One glutamate stands out in this site on a DUF45 domain-containing protein: it shares a short stretch of helix with two histidines. Around this cluster lie more helix, a little strand and several loops, and the binder facing them is a nanobody.

Target sequence: MIATTEEQHLLEKWQKKLCLQEWRIKLVTHLRPEEMSVSNAAGCTDWSESIKTARIEIINPACYGDRIVPFNFEKTLVHELLHLKFSFWCQDEYSVADRLMHQMIDDLARALTEGDSDED

Starting nanobody: QVQLVESGGGLVQAGGSLRLSCAASGFEVRDYDMGWYRQAPGKQRELVAAIYTDGGTKYADFVEGRFTISRGNAKNTVYLQMNSLSVEDTAVYYCATEIRLYHDQYEQYWGQGTQVTVSS

Folding the sequences together gives this model.
């Protein structure tokens, strides 16, 4: 599903804050789990570094479930954008380092979006 | 390999207390968000409490201040202190974590569960 005007505005805000304006990003939101490119994901990012294009997918909140981490659209969006900041790092599969990096990205997204409650 | 082992369940009188323990291996509990779920017969599994990497916690509404989740990093263990137990708290209690993999998919890891039975 194509992102709403408000979701697109939020994307543009965070592209500016994270200095990612050179990226052309297609944001697709409110996806059912079976429509996501990756199973068991609240969001995912697929990108091409050479042409600076990316597709970001975010799950429909109604399909998120009763997980340990509650759903937050802005945090999920920032998490996915942070993958583009780290796109130059080669990741090798299921390593401990890969798991820790993904948790670190999520921790950073949480910190960045918790501080924004009074902005705008 | 990720493994979670619960202990501390048993039979307790209404109004009593129990402390559940979840010993983790294959990862450090300080690095990941952790949770306790429960499942009563014929009901869906539901989140009871969560503890996050920043130290924050979340409790289900039915907890009503009676339970406390905590982390013992030196023992790589997560705890659930349950006070003022009622018959409605009778369930199998599961320790869980959600570990993000490459491509932002997550894998849920569960213990085998520990039975808590509250008698009137």
């Amino acid at each position: 599903m194509i992102a709403t005007t408000e979701e697109q505005h939020l994307l543009e805000k965070w592209q500016k804050k994270l200095c990612l304006q050179e990226w052309r990003i297609k944001l697709v939101t409110h996806l059912r789990p079976e429509e996501m490119s990756v199973s068991n994901a609240a969001g995912c990012t697929d990108w091409s570094e050479s042409i600076k294009t990316a597709r970001i997918e975010i799950i429909n909140p109604a399909c998120y479930g009763d997980r340990i981490v509650p759903f937050n659209f802005e945090k999920t969006l920032v998490h996915e954008l942070l993958h583009l900041k780290f796109s130059f790092w080669c990741q090798d599969e299921y390593s401990v380092a890969d798991r820790l990096m993904h948790q670190m990205i999520d921790d950073l997204a949480r910190a960045l979006t918790e501080g924004d409650s009074d902005e705008d | 390999q990720v493994q979670l082992v619960e202990s501390g369940g048993g039979l307790v009188q209404a109004g009593g207390s129990l402390r559940l323990s979840c010993a983790a291996s294959g990862f450090e509990v300080r690095d990941y968000d952790m949770g306790w779920y429960r499942q009563a017969p014929g009901k869906q599994r539901e989140l009871v409490a969560a503890i996050y990497t920043d130290g924050g916690t979340k409790y289900a509404d039915f907890v009503e201040g009676r339970f406390t989740i905590s982390r013992g990093n030196a023992k790589n263990t997560v705890y659930l202190q349950m006070n003022s137990l009622s018959v409605e708290d009778t369930a199998v209690y599961y320790c869980a974590t959600e570990i993000r993999l490459y491509h932002d998919q997550y894998e849920q890891y569960w213990g085998q569960g520990t039975q808590v039975t509250v008698s009137s």

All structures and binding effects here are computed, not measured. Numbering runs sequentially along each chain, without an antibody scheme. Each change is made to the running best, initially the starting nanobody.

## Position 105 in CDR3

Does changing glutamine 105 to isoleucine improve recognition of the target?

Prediction: No, recognition worsens greatly. Gln105 rests against Val38 in a target loop. The variant cannot be placed reliably, so contacts cannot explain the loss.

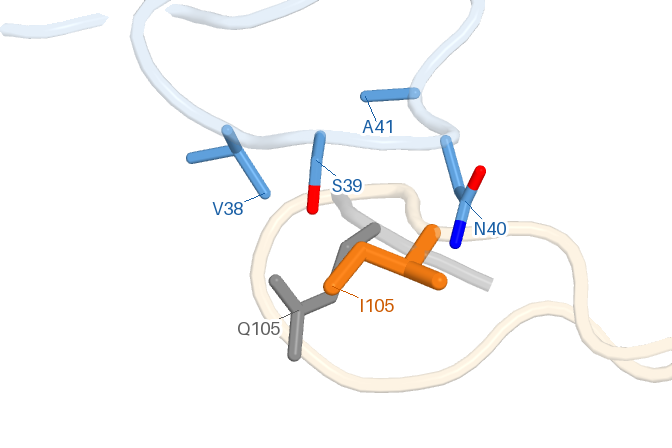
Glutamine 105 (gray) to isoleucine (orange), with target Val38, Ser39 and Asn40 (blue). The close-ups each come from a single predicted structure, whose polar contacts are dashed; some don't hold up in repeat predictions, and the text doesn't count them.

## Position 97 in CDR3

Is binding lower or higher after changing threonine 97 to serine?

Prediction: Lower. Thr97 only grazes target Ile68. Serine removes a methyl group, but the resulting pose is too uncertain to show why that matters.

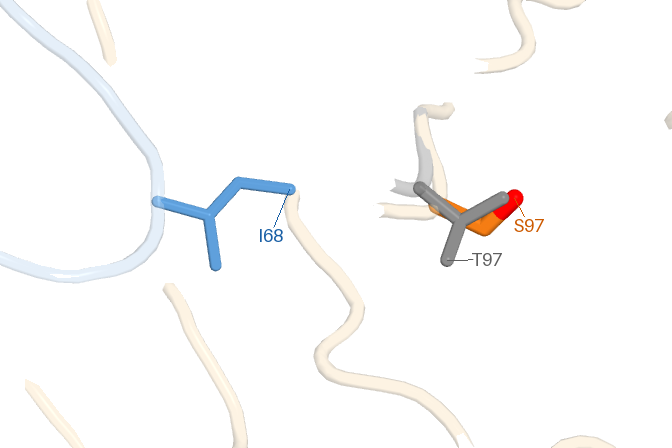
Threonine 97 to serine, overlaid on the earlier pose, with target Ile68.

## Position 106 in CDR3

Does the tyrosine 106 to aspartate variant bind more tightly than the running best?

Prediction: No, less tightly. The backbone hydrogen bond to target Asn40 survives, and a salt bridge forms with target Arg67. Tyrosine's packing against both disappears, which may outweigh the new charge pair.

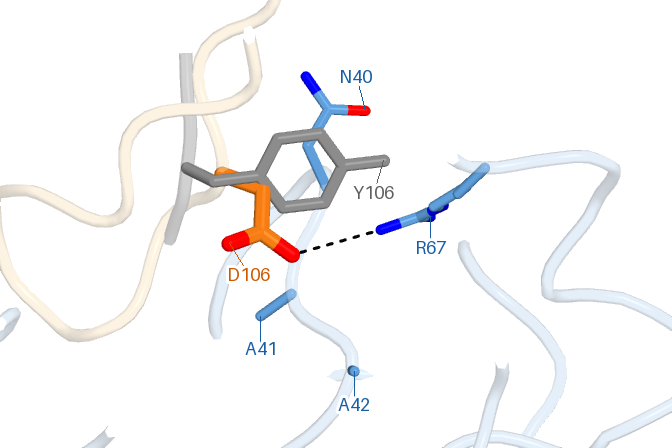
Tyrosine 106 to aspartate, with target Asn40 and Arg67.

## Position 104 in CDR3

How does the aspartate 104 to asparagine variant compare with the running best?

Prediction: It binds more weakly. Asp104 hydrogen-bonds to target His79 and His83, the histidines beside Glu80. Asparagine removes its charge, but there is no dependable pose to interpret.

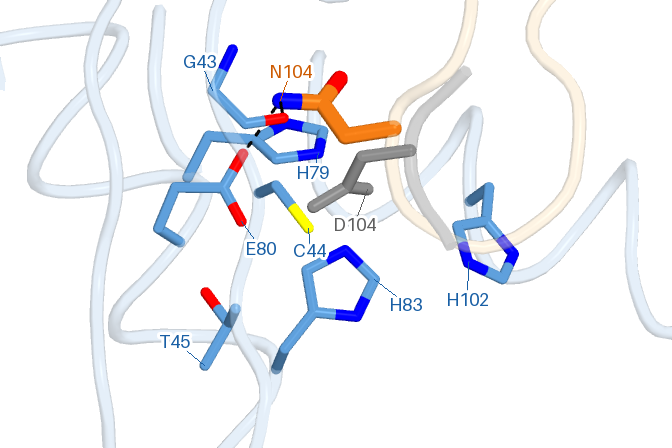
Aspartate 104 to asparagine, with target His79, Glu80 and His83.

## Position 99 in CDR3

Does changing isoleucine 99 to tyrosine improve recognition?

Prediction: No, it worsens. Ile99 lies against target Arg99. A bulky ring may fit poorly there, though the variant's placement is unresolved.

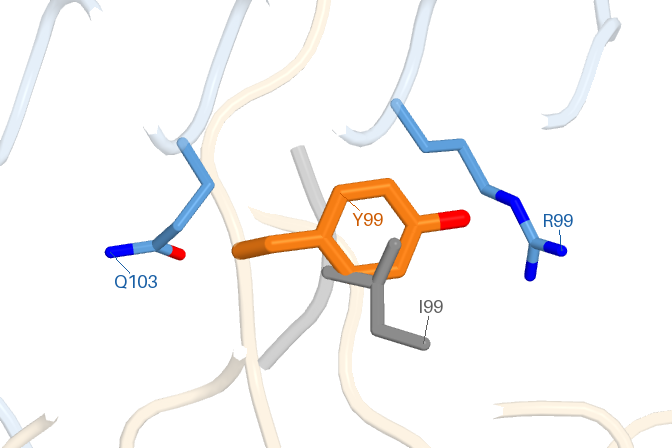
Isoleucine 99 to tyrosine, overlaid on the earlier pose, with target Arg99 and Gln103.

## Position 31 in CDR1

Is binding lower or higher after changing aspartate 31 to isoleucine?

Prediction: Higher. Asp31 sits against target Leu100, while isoleucine only brushes target Leu100 and Gln103. Binder Tyr52 also gains contact with target Pro70. Removing a charge beside a nonpolar leucine plausibly helps. The change is carried forward.

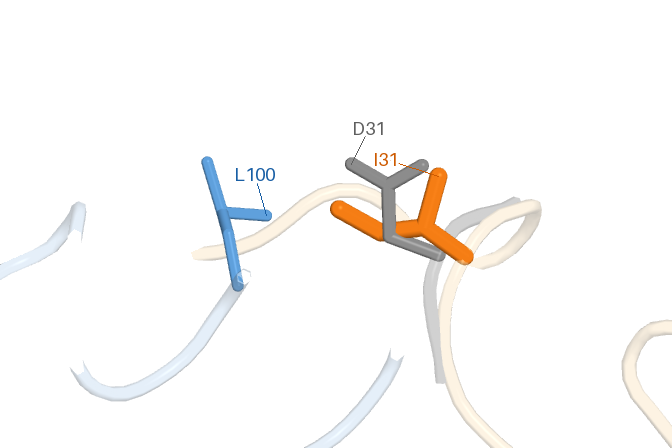
Aspartate 31 to isoleucine, with target Leu100.

## Position 100 in CDR3

Does the arginine 100 to isoleucine variant bind more tightly than the running best?

Prediction: Yes, more tightly. On the target, isoleucine keeps arginine's packing against His102 and Asp106 but gives up the Asp106 salt bridge and the His79 contacts. Binder Leu47 loses its contacts too. Relief of repulsion from target Lys75 may help offset these losses. Ile100 joins the running best.

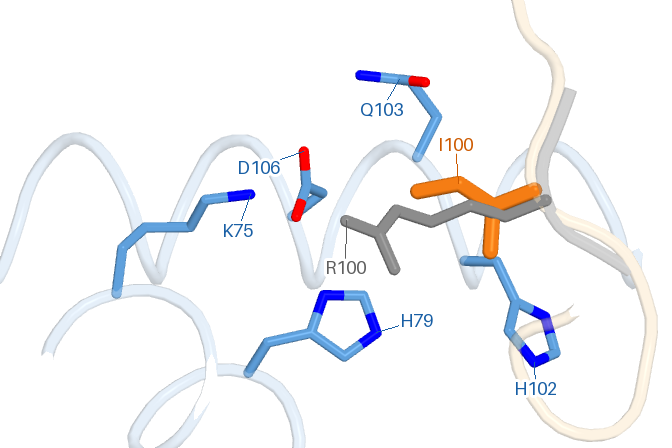
Arginine 100 to isoleucine, with target Lys75, His79, His102 and Asp106.

## Position 101 in CDR3

How does the leucine 101 to glycine variant compare with the running best?

Prediction: It binds more weakly. Leu101 contacts target Tyr94, and its backbone hydrogen-bonds to target His102. Glycine merely skims that histidine, and its flexibility may loosen the loop.

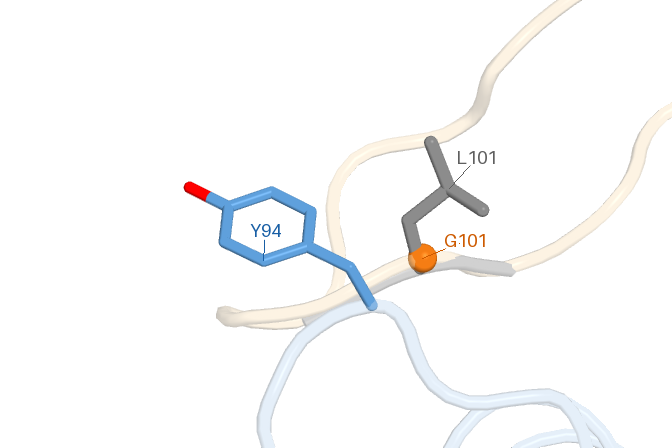
Leucine 101 to glycine, with target Tyr94.

## Position 52 in CDR2

Does changing tyrosine 52 to serine improve recognition?

Prediction: No, it worsens. Tyr52 covers target Ile68, Val69 and Pro70 and hydrogen-bonds to the Ile68 backbone. Serine, apparently too short to reach this nonpolar loop, makes only faint contact with target Arg110.

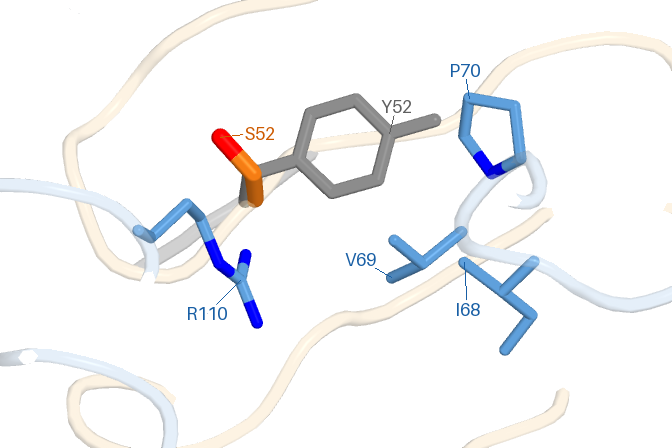
Tyrosine 52 to serine, with target Ile68, Val69, Pro70 and Arg110.

## Position 106 revisited

Is binding lower or higher after changing tyrosine 106 to aspartate in the current running best?

Prediction: Neither; essentially the same. The backbone bond to target Asn40 again holds. This time aspartate retains packing against target Arg67 while adding a salt bridge and a backbone hydrogen bond, perhaps enough to replace the ring. Tyr106 stays.

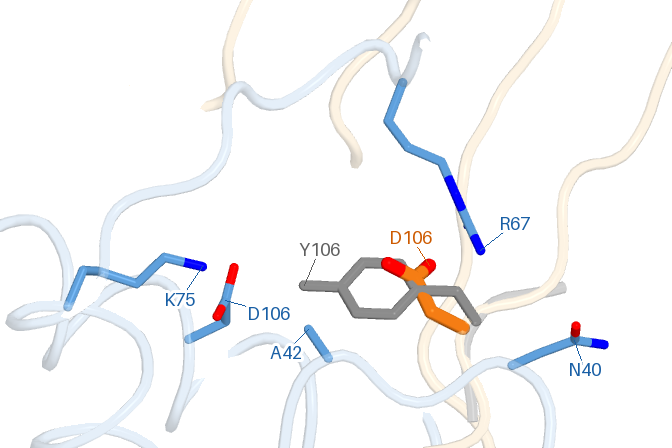
Tyrosine 106 to aspartate, with target Asn40, Ala42 and Arg67.

## Position 97 revisited

Does the threonine 97 to tryptophan variant bind more tightly than the running best?

Prediction: No, far less tightly. Tryptophan loses the light touch on target Ile68 and finds no lasting partner. Binder Ile31, Thr53 and Leu101 lose contacts while others gain them, suggesting that its bulk shifts the interface.

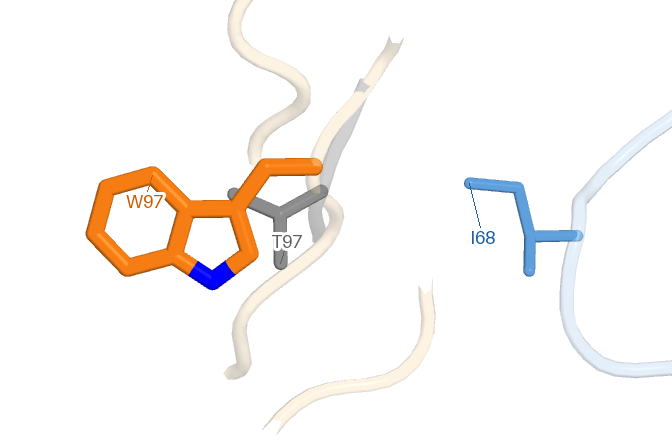
Threonine 97 to tryptophan, with target Ile68.

## Glutamine at position 104

How does the aspartate 104 to glutamine variant compare with the running best?

Prediction: It binds much more weakly. Hydrogen bonds to target His79 and His83 give way to bonds with target Glu80 and the Thr76 backbone. The longer, neutral side chain seems poorly matched to the histidine pair.

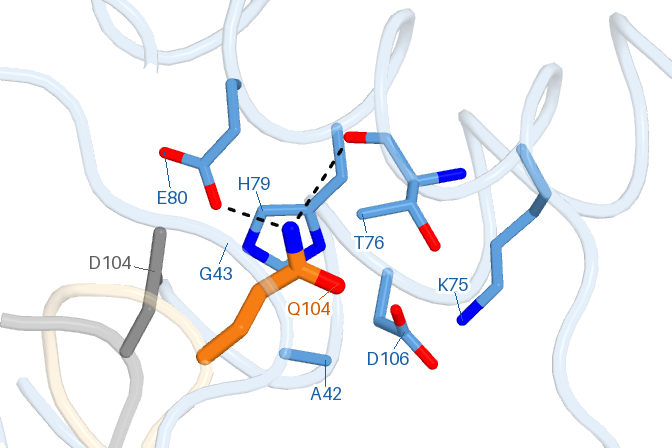
Aspartate 104 to glutamine, with target Thr76, His79 and Glu80.

## Position 33 in CDR1

Does changing aspartate 33 to proline improve recognition?

Prediction: No; recognition is essentially unaffected. Proline keeps contact with target Val69, losing both a salt bridge to target Arg110 and an unfavorable approach to target Asp106. Binder Asp54 takes over the salt bridge, which may even things out. Asp33 stays.

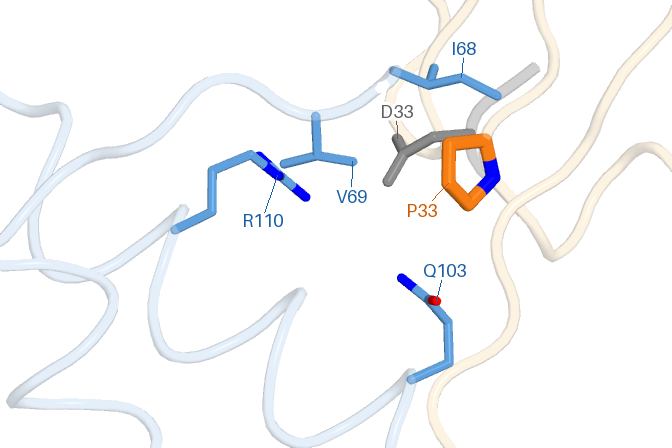
Aspartate 33 to proline, with target Val69 and Arg110.

## Position 99 revisited

Is binding lower or higher after changing isoleucine 99 to glutamate?

Prediction: Much lower. Glutamate trades packing against target Arg99 for a salt bridge, and binder Ile31 and Tyr32 lose their packing on the same helix. Together with the tyrosine result, this suggests that a compact nonpolar side chain suits the spot.

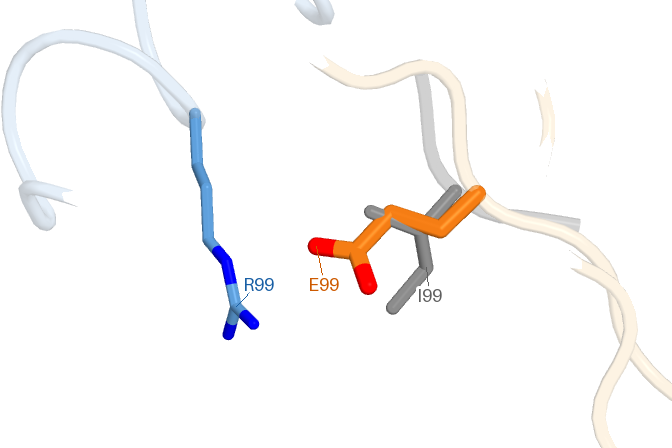
Isoleucine 99 to glutamate, with target Arg99.

## Position 102 in CDR3

Does the tyrosine 102 to histidine variant bind more tightly than the running best?

Prediction: Yes, more tightly. Histidine keeps contact with target Glu93 and adds packing and hydrogen bonds with target Asp98, so the smaller polar ring appears to suit this acidic patch. Binder Gln105 gains hydrogen bonds to target Ser39, while binder Leu101 loses its backbone bond. The change is kept.

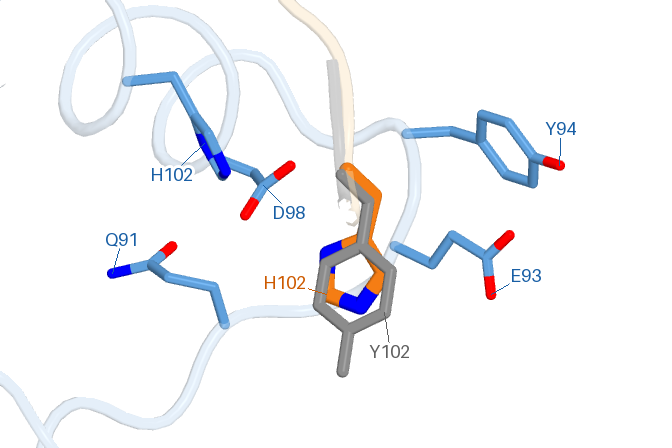
Tyrosine 102 to histidine, with target Glu93, Tyr94 and Asp98.

## Asparagine at 104 revisited

How does the aspartate 104 to asparagine variant compare with this running best?

Prediction: It binds much more weakly. Asparagine keeps the hydrogen bonds to target His79 and His83 and replaces repulsion from target Glu80 with a hydrogen bond. These contacts do not explain the loss; the negative charge itself may matter.

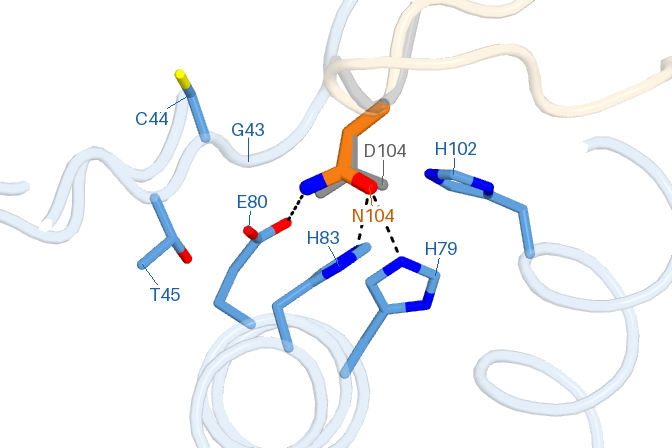
Aspartate 104 to asparagine, with target His79, Glu80 and His83.

## Glutamine at 104 revisited

Does changing aspartate 104 to glutamine improve recognition with binder His102 in place?

Prediction: No, it worsens greatly. Glutamine again swaps the histidine hydrogen bonds for bonds to target Thr76 and Glu80. Binder His102 also loses its hold on target Asp98.

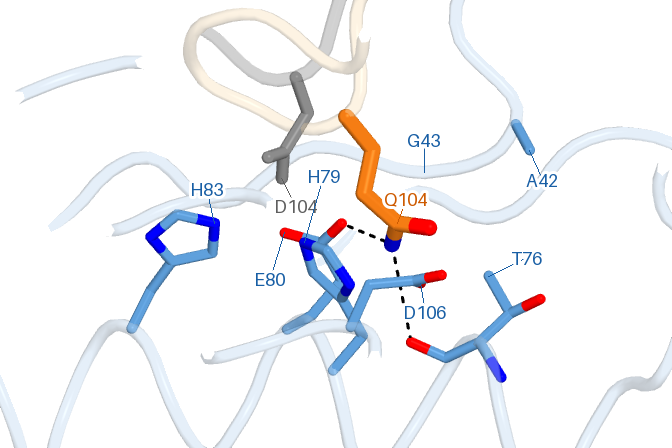
Aspartate 104 to glutamine, with target Thr76, His79, Glu80 and His83.

## What this target wants

The best design combines aspartate 31 to isoleucine, arginine 100 to isoleucine and tyrosine 102 to histidine. It is predicted to bind far better than the start, with a confidently modelled interface.

Its sequence: QVQLVESGGGLVQAGGSLRLSCAASGFEVRIYDMGWYRQAPGKQRELVAAIYTDGGTKYADFVEGRFTISRGNAKNTVYLQMNSLSVEDTAVYYCATEIILHHDQYEQYWGQGTQVTVSS

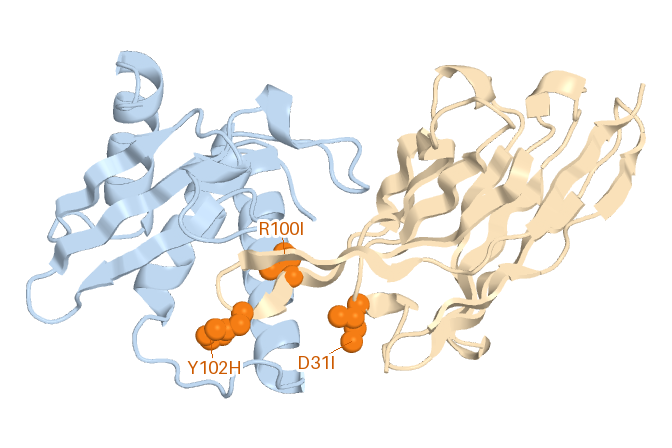
The final complex, with the target pale blue, the binder pale orange and the changed side chains as orange spheres.

The predictions most consistently favor aspartate at binder position 104, facing target His79 and His83, despite nearby Glu80. Along the target helix from Asp98 to Asp106, they favor isoleucine at binder positions 31, 99 and 100, leucine over glycine at 101, and histidine at 102.

On the target loops, they favor binder Tyr52 across Ile68 to Pro70, and binder Gln105 beside Val38 and Ser39. Binder Tyr37 and Glu98 also grip target Ile68, though neither is varied. Position 33 tolerates proline, while 106 tolerates aspartate in only one of two backgrounds.

The predictions argue against neutral amides at 104, serine at 52, and serine or tryptophan in place of Thr97. They also caution against trading packing for a salt bridge: at both 99 and 100, isoleucine outperforms a residue that forms one.